A tyrosine on a loop beside a pair of helices is the landmark of this site on bacterial S-adenosylmethionine decarboxylase proenzyme. The binder is a 116-residue nanobody, numbered sequentially rather than by an antibody scheme. All structures and effects on binding here are a prediction model's estimates, and none has been measured.

Target sequence: MKNQSTPTINQFVGLVKTNPFENSLEAIEQLAGSIVNDLNLNVVKKFSHTFSPKGITLIYILSESHLVIHTWPELGVIHIDLATCSFRTLEGFKKTLKHALYDYNNHSIRVKQIDIDKL

Starting design: QVQLQESGGGLVQAGGSLRLSCVASGRSYNFKNAVWFRQAPGKERKFVAAIRGDFLSYAESVKGRFTISRDNAKNTVHLQMNSLKPEDTAVYYCHSYRFADEEEYWGKGTQVTVSS

Modelled complex:
Amino acid sequence: MKNQSTPTINQFVGLVKTNPFENSLEAIEQLAGSIVNDLNLNVVKKFSHTFSPKGITLIYILSESHLVIHTWPELGVIHIDLATCSFRTLEGFKKTLKHALYDYNNHSIRVKQIDIDKL
Amino acid sequence: QVQLQESGGGLVQAGGSLRLSCVASGRSYNFKNAVWFRQAPGKERKFVAAIRGDFLSYAESVKGRFTISRDNAKNTVHLQMNSLKPEDTAVYYCHSYRFADEEEYWGKGTQVTVSS
């Protein structure tokens, strides 16, 4: 038995290509809200920053880690980081993004799971 | 086993209104997430509206005219369609999913026809 003092963290990265998309705080909060709703995650605090001229960073602190979204509307890119202590699968994460992006036109989704213990 | 059934479609004049309903059967089912899609003849199925928990979203083409809602007491999802246009003519499908079970359900569709 190894490493009983190390927390179990499931980390996922999603790269969404979609153009055009609505790059407003309201729209990106809806995207984040759909993700946390579908994964039954509890939001503790919300932070956001809108860059000039474009781009939004949204950060949800969750009771079990975080969700971060970055947008590059000029490139048609949304980048999503999810870290959670509870069990999730890569397939579940991808399906969650697919459902959250139903209202996004002509999109593609690439996902990866990061497992620091198996690098 | 859950089956979704849409109702409320029909023929209506441009500018008119219809209210679609989606009801689950087979076993007890509580909608948390529901999505309406539509498919015109010869076209791909397209997103119309969603309710996900407390979040609402709409396709640009229906914003301000359509309203999605959920009646938790009756386990029913609705799509109120106002100011209908001939372009809204399609079969409308209800879709729901349950994260915990990783299951997705689709209804068989209801026809909406909007005449000029």

At the start, the binder's Val35, Phe37, Phe47 and His95 gather around that tyrosine, the target's Tyr102. CDR1 hydrogen-bonds to target Asn37 and Asp38, CDR2 reaches from target Gln30 to Ala100, and CDR3 meets target Asp38, Leu39 and His99.

In a word, the prediction for L56I+E104M is worse, and by a wide margin. In the starting design, CDR2 Leu56 makes a backbone hydrogen bond to target Gln30, and CDR3 Glu104 bonds to target His99. Methionine cannot replace that polar contact, but the candidate has no reliable pose, so neither substitution can be singled out.

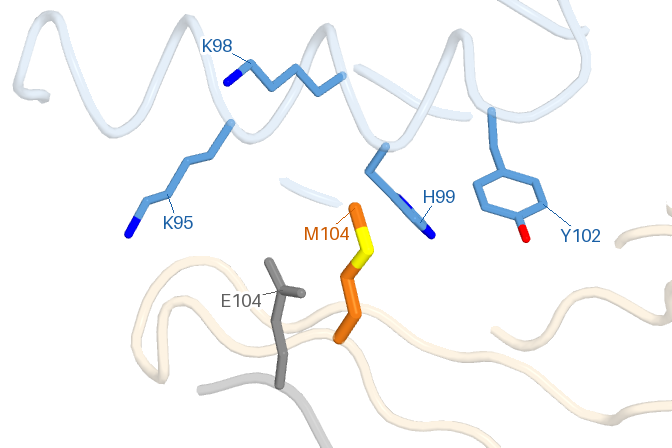
E104M beside target Lys95, Lys98, His99 and Tyr102, with the old side chain gray, the new one orange and target residues blue. Here and below, any dashes link polar atoms that lie close in one sampled model; some don't hold up in repeat predictions, and the text doesn't count them.

With G53E+S57E+E104Q in place, the binder plausibly binds far worse in the model. CDR2 Gly53 only grazes target Asn37, and Ser57 grazes target Gln30 and Asp103. Glutamates there may crowd the interface or repel the aspartate, while position 104 loses its charge. No dependable pose emerges to test these ideas.

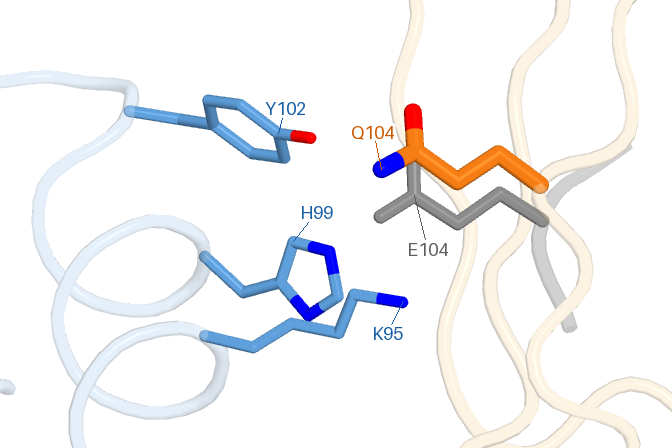
E104Q, laid onto the earlier design's pose, near target Lys95, His99 and Tyr102.

Judged against the starting design, S28D+K32Q+F55Y improves predicted binding. CDR1 position 28 has no lasting contact before or after. Gln32 keeps lysine's hydrogen bond to the target Asn37 backbone and adds one through its own backbone. CDR2 Tyr55 lies on target Gln30 and Gly33, as phenylalanine did. The binder's Asn33 trades target Asn37 for His99, Val35 also reaches His99, and Tyr97 leaves target Asp38. Credit cannot be divided, and all three substitutions carry forward.

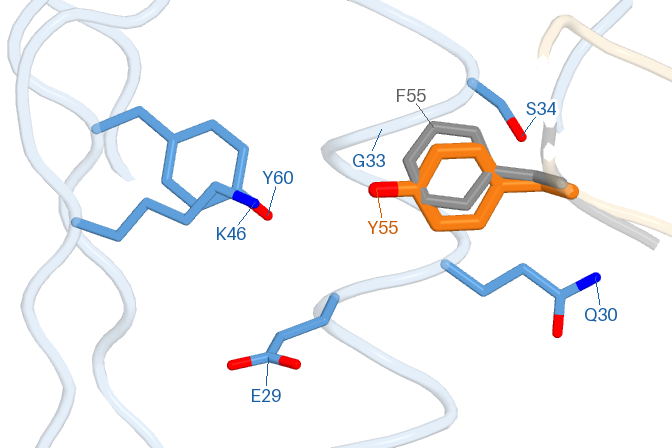
F55Y with target Glu29, Gln30, Gly33 and Ser34.

The G53L+Y97L+E104F candidate is predicted to perform far worse than the best design so far, and cannot be placed confidently. By now the Gly53 backbone bonds to target Asn37, CDR3 Tyr97 rests on target Lys95 and His99, and Glu104 just brushes Lys95. Added bulk at 53 or 104, or the missing ring at 97, could each be responsible.

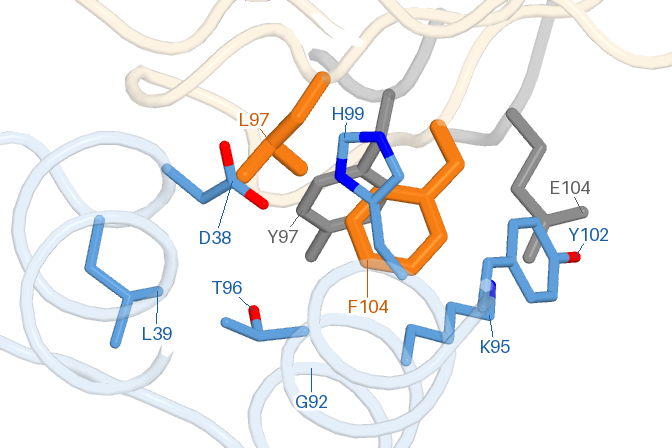
Y97L and E104F near target Lys95, Thr96, His99 and Tyr102.

Modelled binding after N33G+Y55S+Y97F is far worse, with no settled pose. Glycine removes the CDR1 side chain that bonds to and presses against target Asp38 and His99. Serine removes the ring covering target Gln30 and Gly33, and position 97 loses its hydroxyl. The combined loss of surface and polar groups is a likely cause.

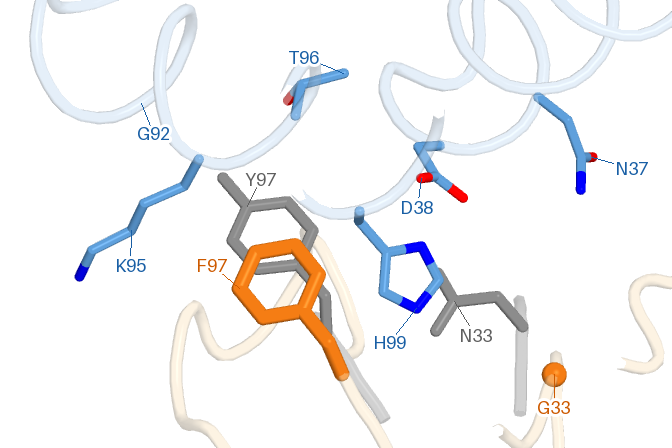
Y97F and N33G with target Asn37, Asp38, Lys95 and His99.

Taken together, Q32P+R52T+G53H appears to strongly disfavor predicted binding, and yields no trustworthy pose. Gln32 and Gly53 both bond to target Asn37, while CDR2 Arg52 stretches across target Ser34, His99 and Ala100 and bonds to His99. Proline lacks a backbone NH, threonine lacks arginine's reach, and histidine needs more room than glycine, so any of them could disrupt this polar patch.

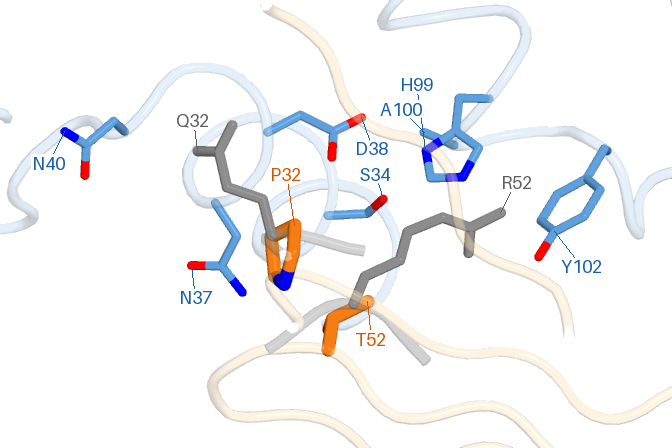
R52T and Q32P with target Ser34, Asn37, Asp38, His99 and Ala100.

The computed verdict on Y55F+H95Y+Y97F is much worse. Position 55 returns to its starting residue and position 97 loses its hydroxyl. CDR3 His95, which both stacks against and bonds to target Tyr102, takes a larger ring that may not fit. Without a credible pose, that remains a guess.

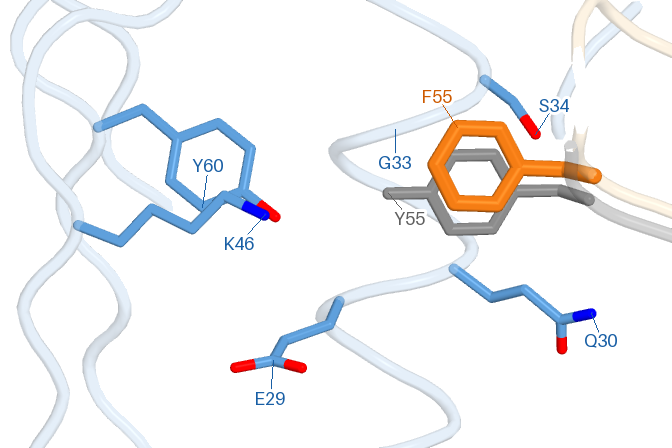
Y55F with target Glu29, Gln30, Gly33 and Ser34.

With F99A in place, the binder plausibly binds better, according to the model. CDR3 Phe99 lay against target Leu39 and Arg88, whereas alanine only skims target Asp38 and Leu39. The binder's Glu102 gains a hydrogen bond to the target Thr89 backbone, suggesting that removing the ring lets the loop settle closer. This becomes the best design so far.

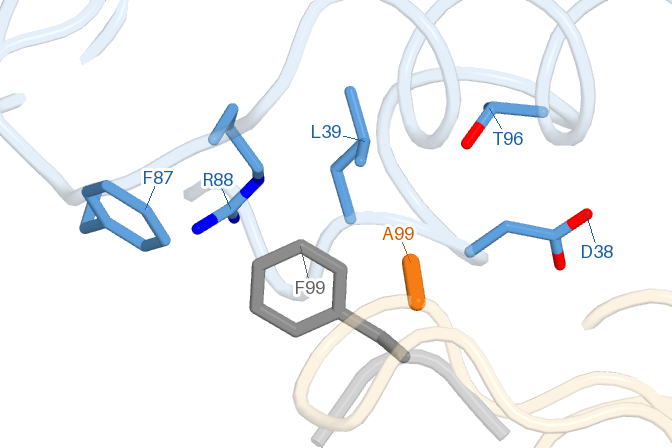
F99A with target Asp38, Leu39, Phe87 and Arg88.

Against that design, S57V+D101N sharply diminishes predicted binding. Valine contacts target Asp103 as serine did, and CDR3 position 101 stays clear of the target. The binder's Arg52 gains a salt bridge to Asp103, but Gln32 loses its bond to the target Asp38 backbone and Leu56 its bond to target Gln30.

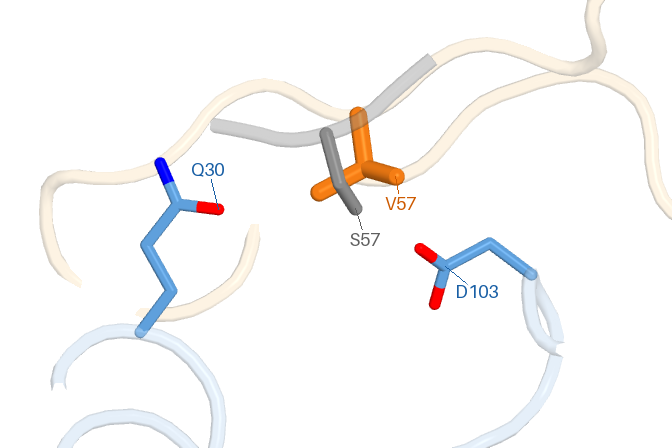
S57V with target Gln30 and Asp103.

The L56I+S57V candidate is expected to perform worse than the best design so far. Ile56 preserves the backbone bond to target Gln30, Val57 touches target Gln30 as well as Asp103, and the binder's His95 gains contact with target His99. These additions do not explain the decline, though losing serine's hydroxyl beside an aspartate might.

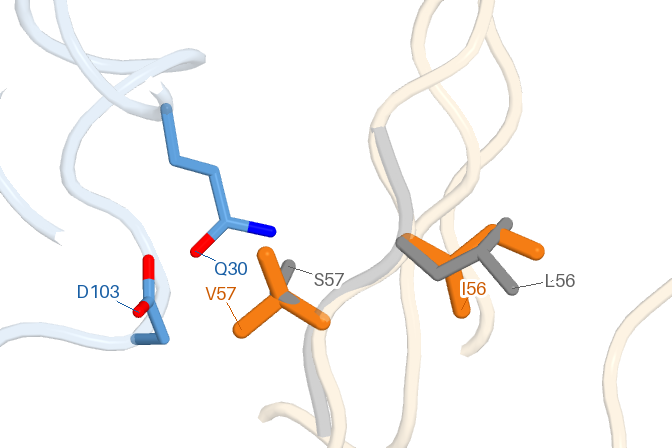
S57V and L56I with target Gln30 and Asp103.

Predicted binding after S57V alone is far worse, so this substitution suffices to do the damage. Valine still meets target Asp103, and the binder's Arg52 gains bonds to that aspartate and the target Ala100 backbone. However, Gln32, Leu56 and Glu102 lose bonds to target Asp38, Gln30 and Thr89, respectively. A branched, nonpolar side chain here seems to shift the whole binder.

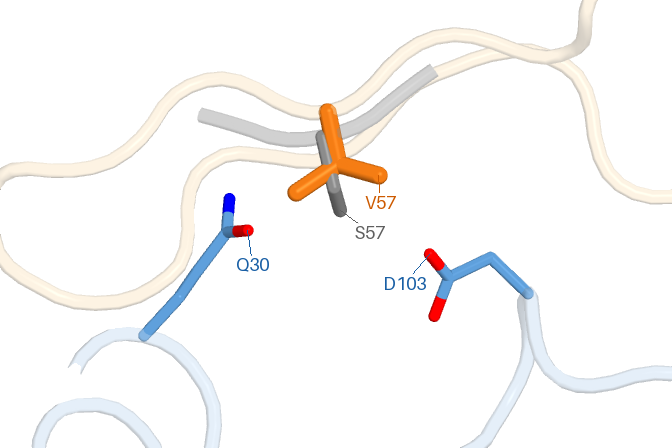
S57V beside target Gln30 and Asp103.

As a pair, Q32V+S57Q appears to heavily disfavor binding in the model, which finds no convincing pose. Gln32 bonds to target Asn37, Asp38 and Asn40, and valine's side chain can make no such bonds. Glutamine at 57 is polar, but may be too long for the space beside target Asp103.

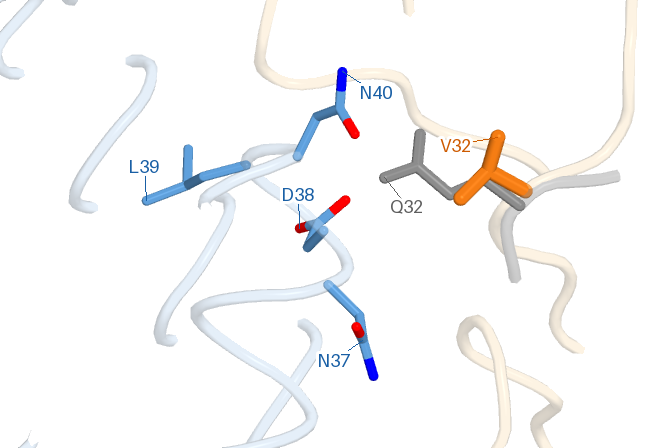
Q32V with target Asn37, Asp38, Leu39 and Asn40.

Summed up in a word, the prediction for D101N is neutral. Neither side chain holds a contact with the target, and the lost bond from the binder's Glu102 to target Thr89 has no evident cost. Asp101 stays.

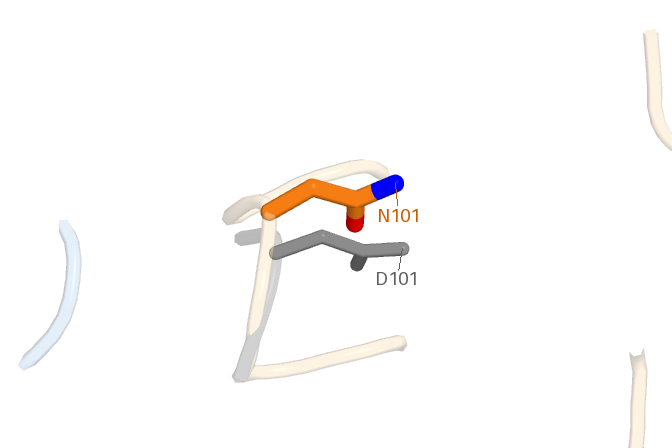
D101N, with no target residue close enough to be drawn.

With Q32L in place, the binder is predicted to bind far worse. Leucine keeps none of glutamine's contacts with target Asn37, Asp38 and Asn40, and the binder's Gly53 also loses its bond to Asn37. Since leucine is similar in size, the polar amide is probably what this helix end needs.

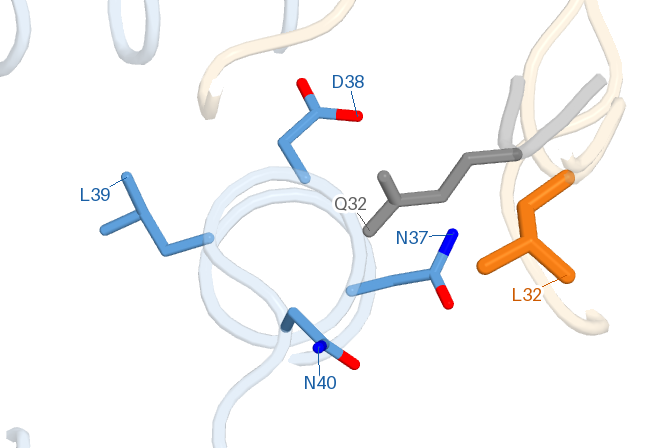
Q32L with target Asn37, Asp38, Leu39 and Asn40.

Judged against the best design so far, G53E+L56P+H95M greatly diminishes modelled binding. Glu53 leans on target Asn37 without glycine's backbone bond, and Pro56 lets go of target Gln30. Met95 adds target His99 to the Tyr102 contact, and Ser57 gains a bond to target Asp103. Gln32, however, loses bonds to target Asn37 and Asp38. The new contacts apparently cannot replace the backbone bonds.

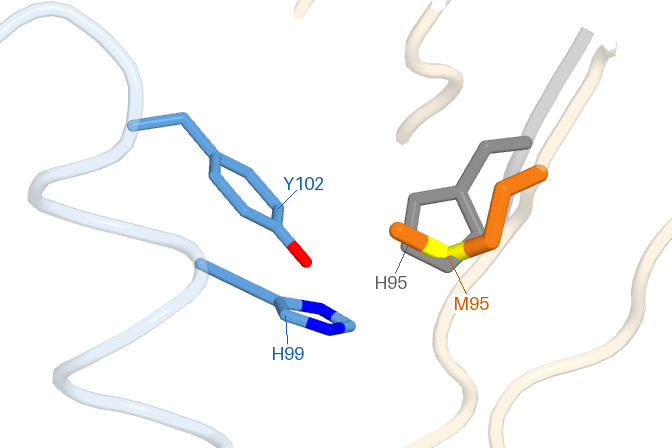
H95M with target His99 and Tyr102.

The L56I candidate is computed to perform on par with the best design so far. The bond to target Gln30 survives, as suits a contact made by the backbone, and the binder's Ser57 gains one to target Asp103. Leu56 is retained.

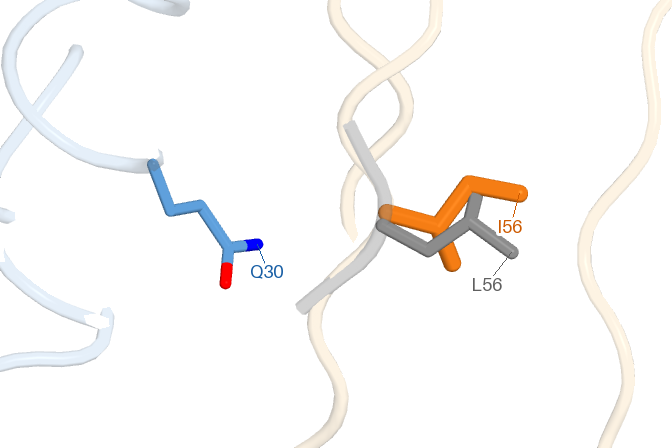
L56I beside target Gln30.

Predicted binding after N30E+E104M is better, and both substitutions are kept. CDR1 position 30 makes no lasting contact either way. Met104 lies against target Lys95, which glutamate only brushed, perhaps because its flexible, nonpolar chain suits lysine's hydrocarbon stem. Neither substitution is isolated. E104M fared badly alongside L56I in the starting design, where Glu104 still bonded to target His99, so its effect may depend on context.

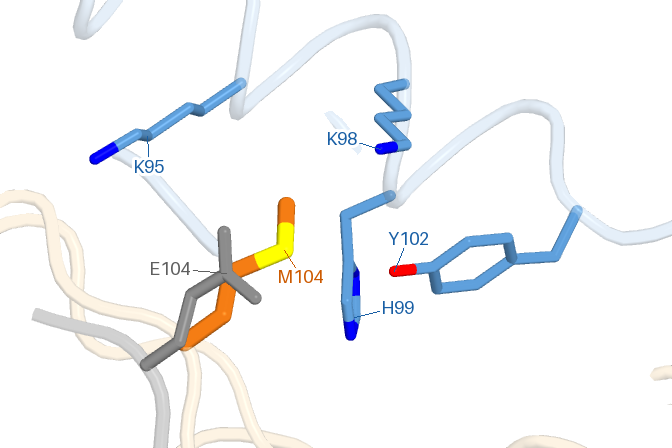
E104M with target Lys95, Lys98, His99 and Tyr102.

The best design overall carries S28D+N30E+K32Q+F55Y+F99A+E104M. Its predicted binding is far better than that of the start, with moderate confidence in the interface.

Final design: QVQLQESGGGLVQAGGSLRLSCVASGRDYEFQNAVWFRQAPGKERKFVAAIRGDYLSYAESVKGRFTISRDNAKNTVHLQMNSLKPEDTAVYYCHSYRAADEEMYWGKGTQVTVSS

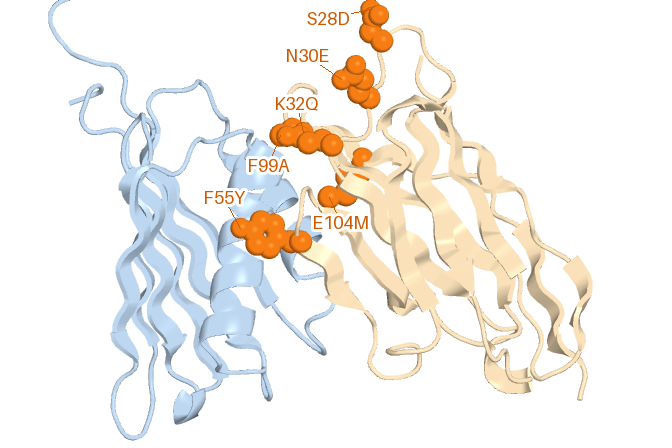
The final complex, with the target pale blue, the binder pale orange and side chains that differ from the start as orange spheres.

The predictions favor a binder that surrounds target Tyr102 with Val35, Phe37, Phe47 and His95, and holds target His99 with polar Asn33, long Arg52 and aromatic Tyr97. Tyr55 covers the helix at target Gln30 and Gly33, and Gly53 bonds to target Asn37 through its backbone. These positions were changed only in combination, or never, so their individual requirements are inferred.

Single substitutions give firmer guidance. The predictions favor glutamine at binder position 32, facing target Asn37 and Asp38, serine at 57 beside target Asp103, and small alanine at 99 by target Leu39. Leucine or isoleucine serves at 56, where the backbone makes the bond, and methionine at 104 is a tentative match for target Lys95. They argue against nonpolar side chains at 32, valine at 57 and a bulky ring at 99, and, less certainly, against enlarging Gly53 or placing proline where the backbone bonds to the target.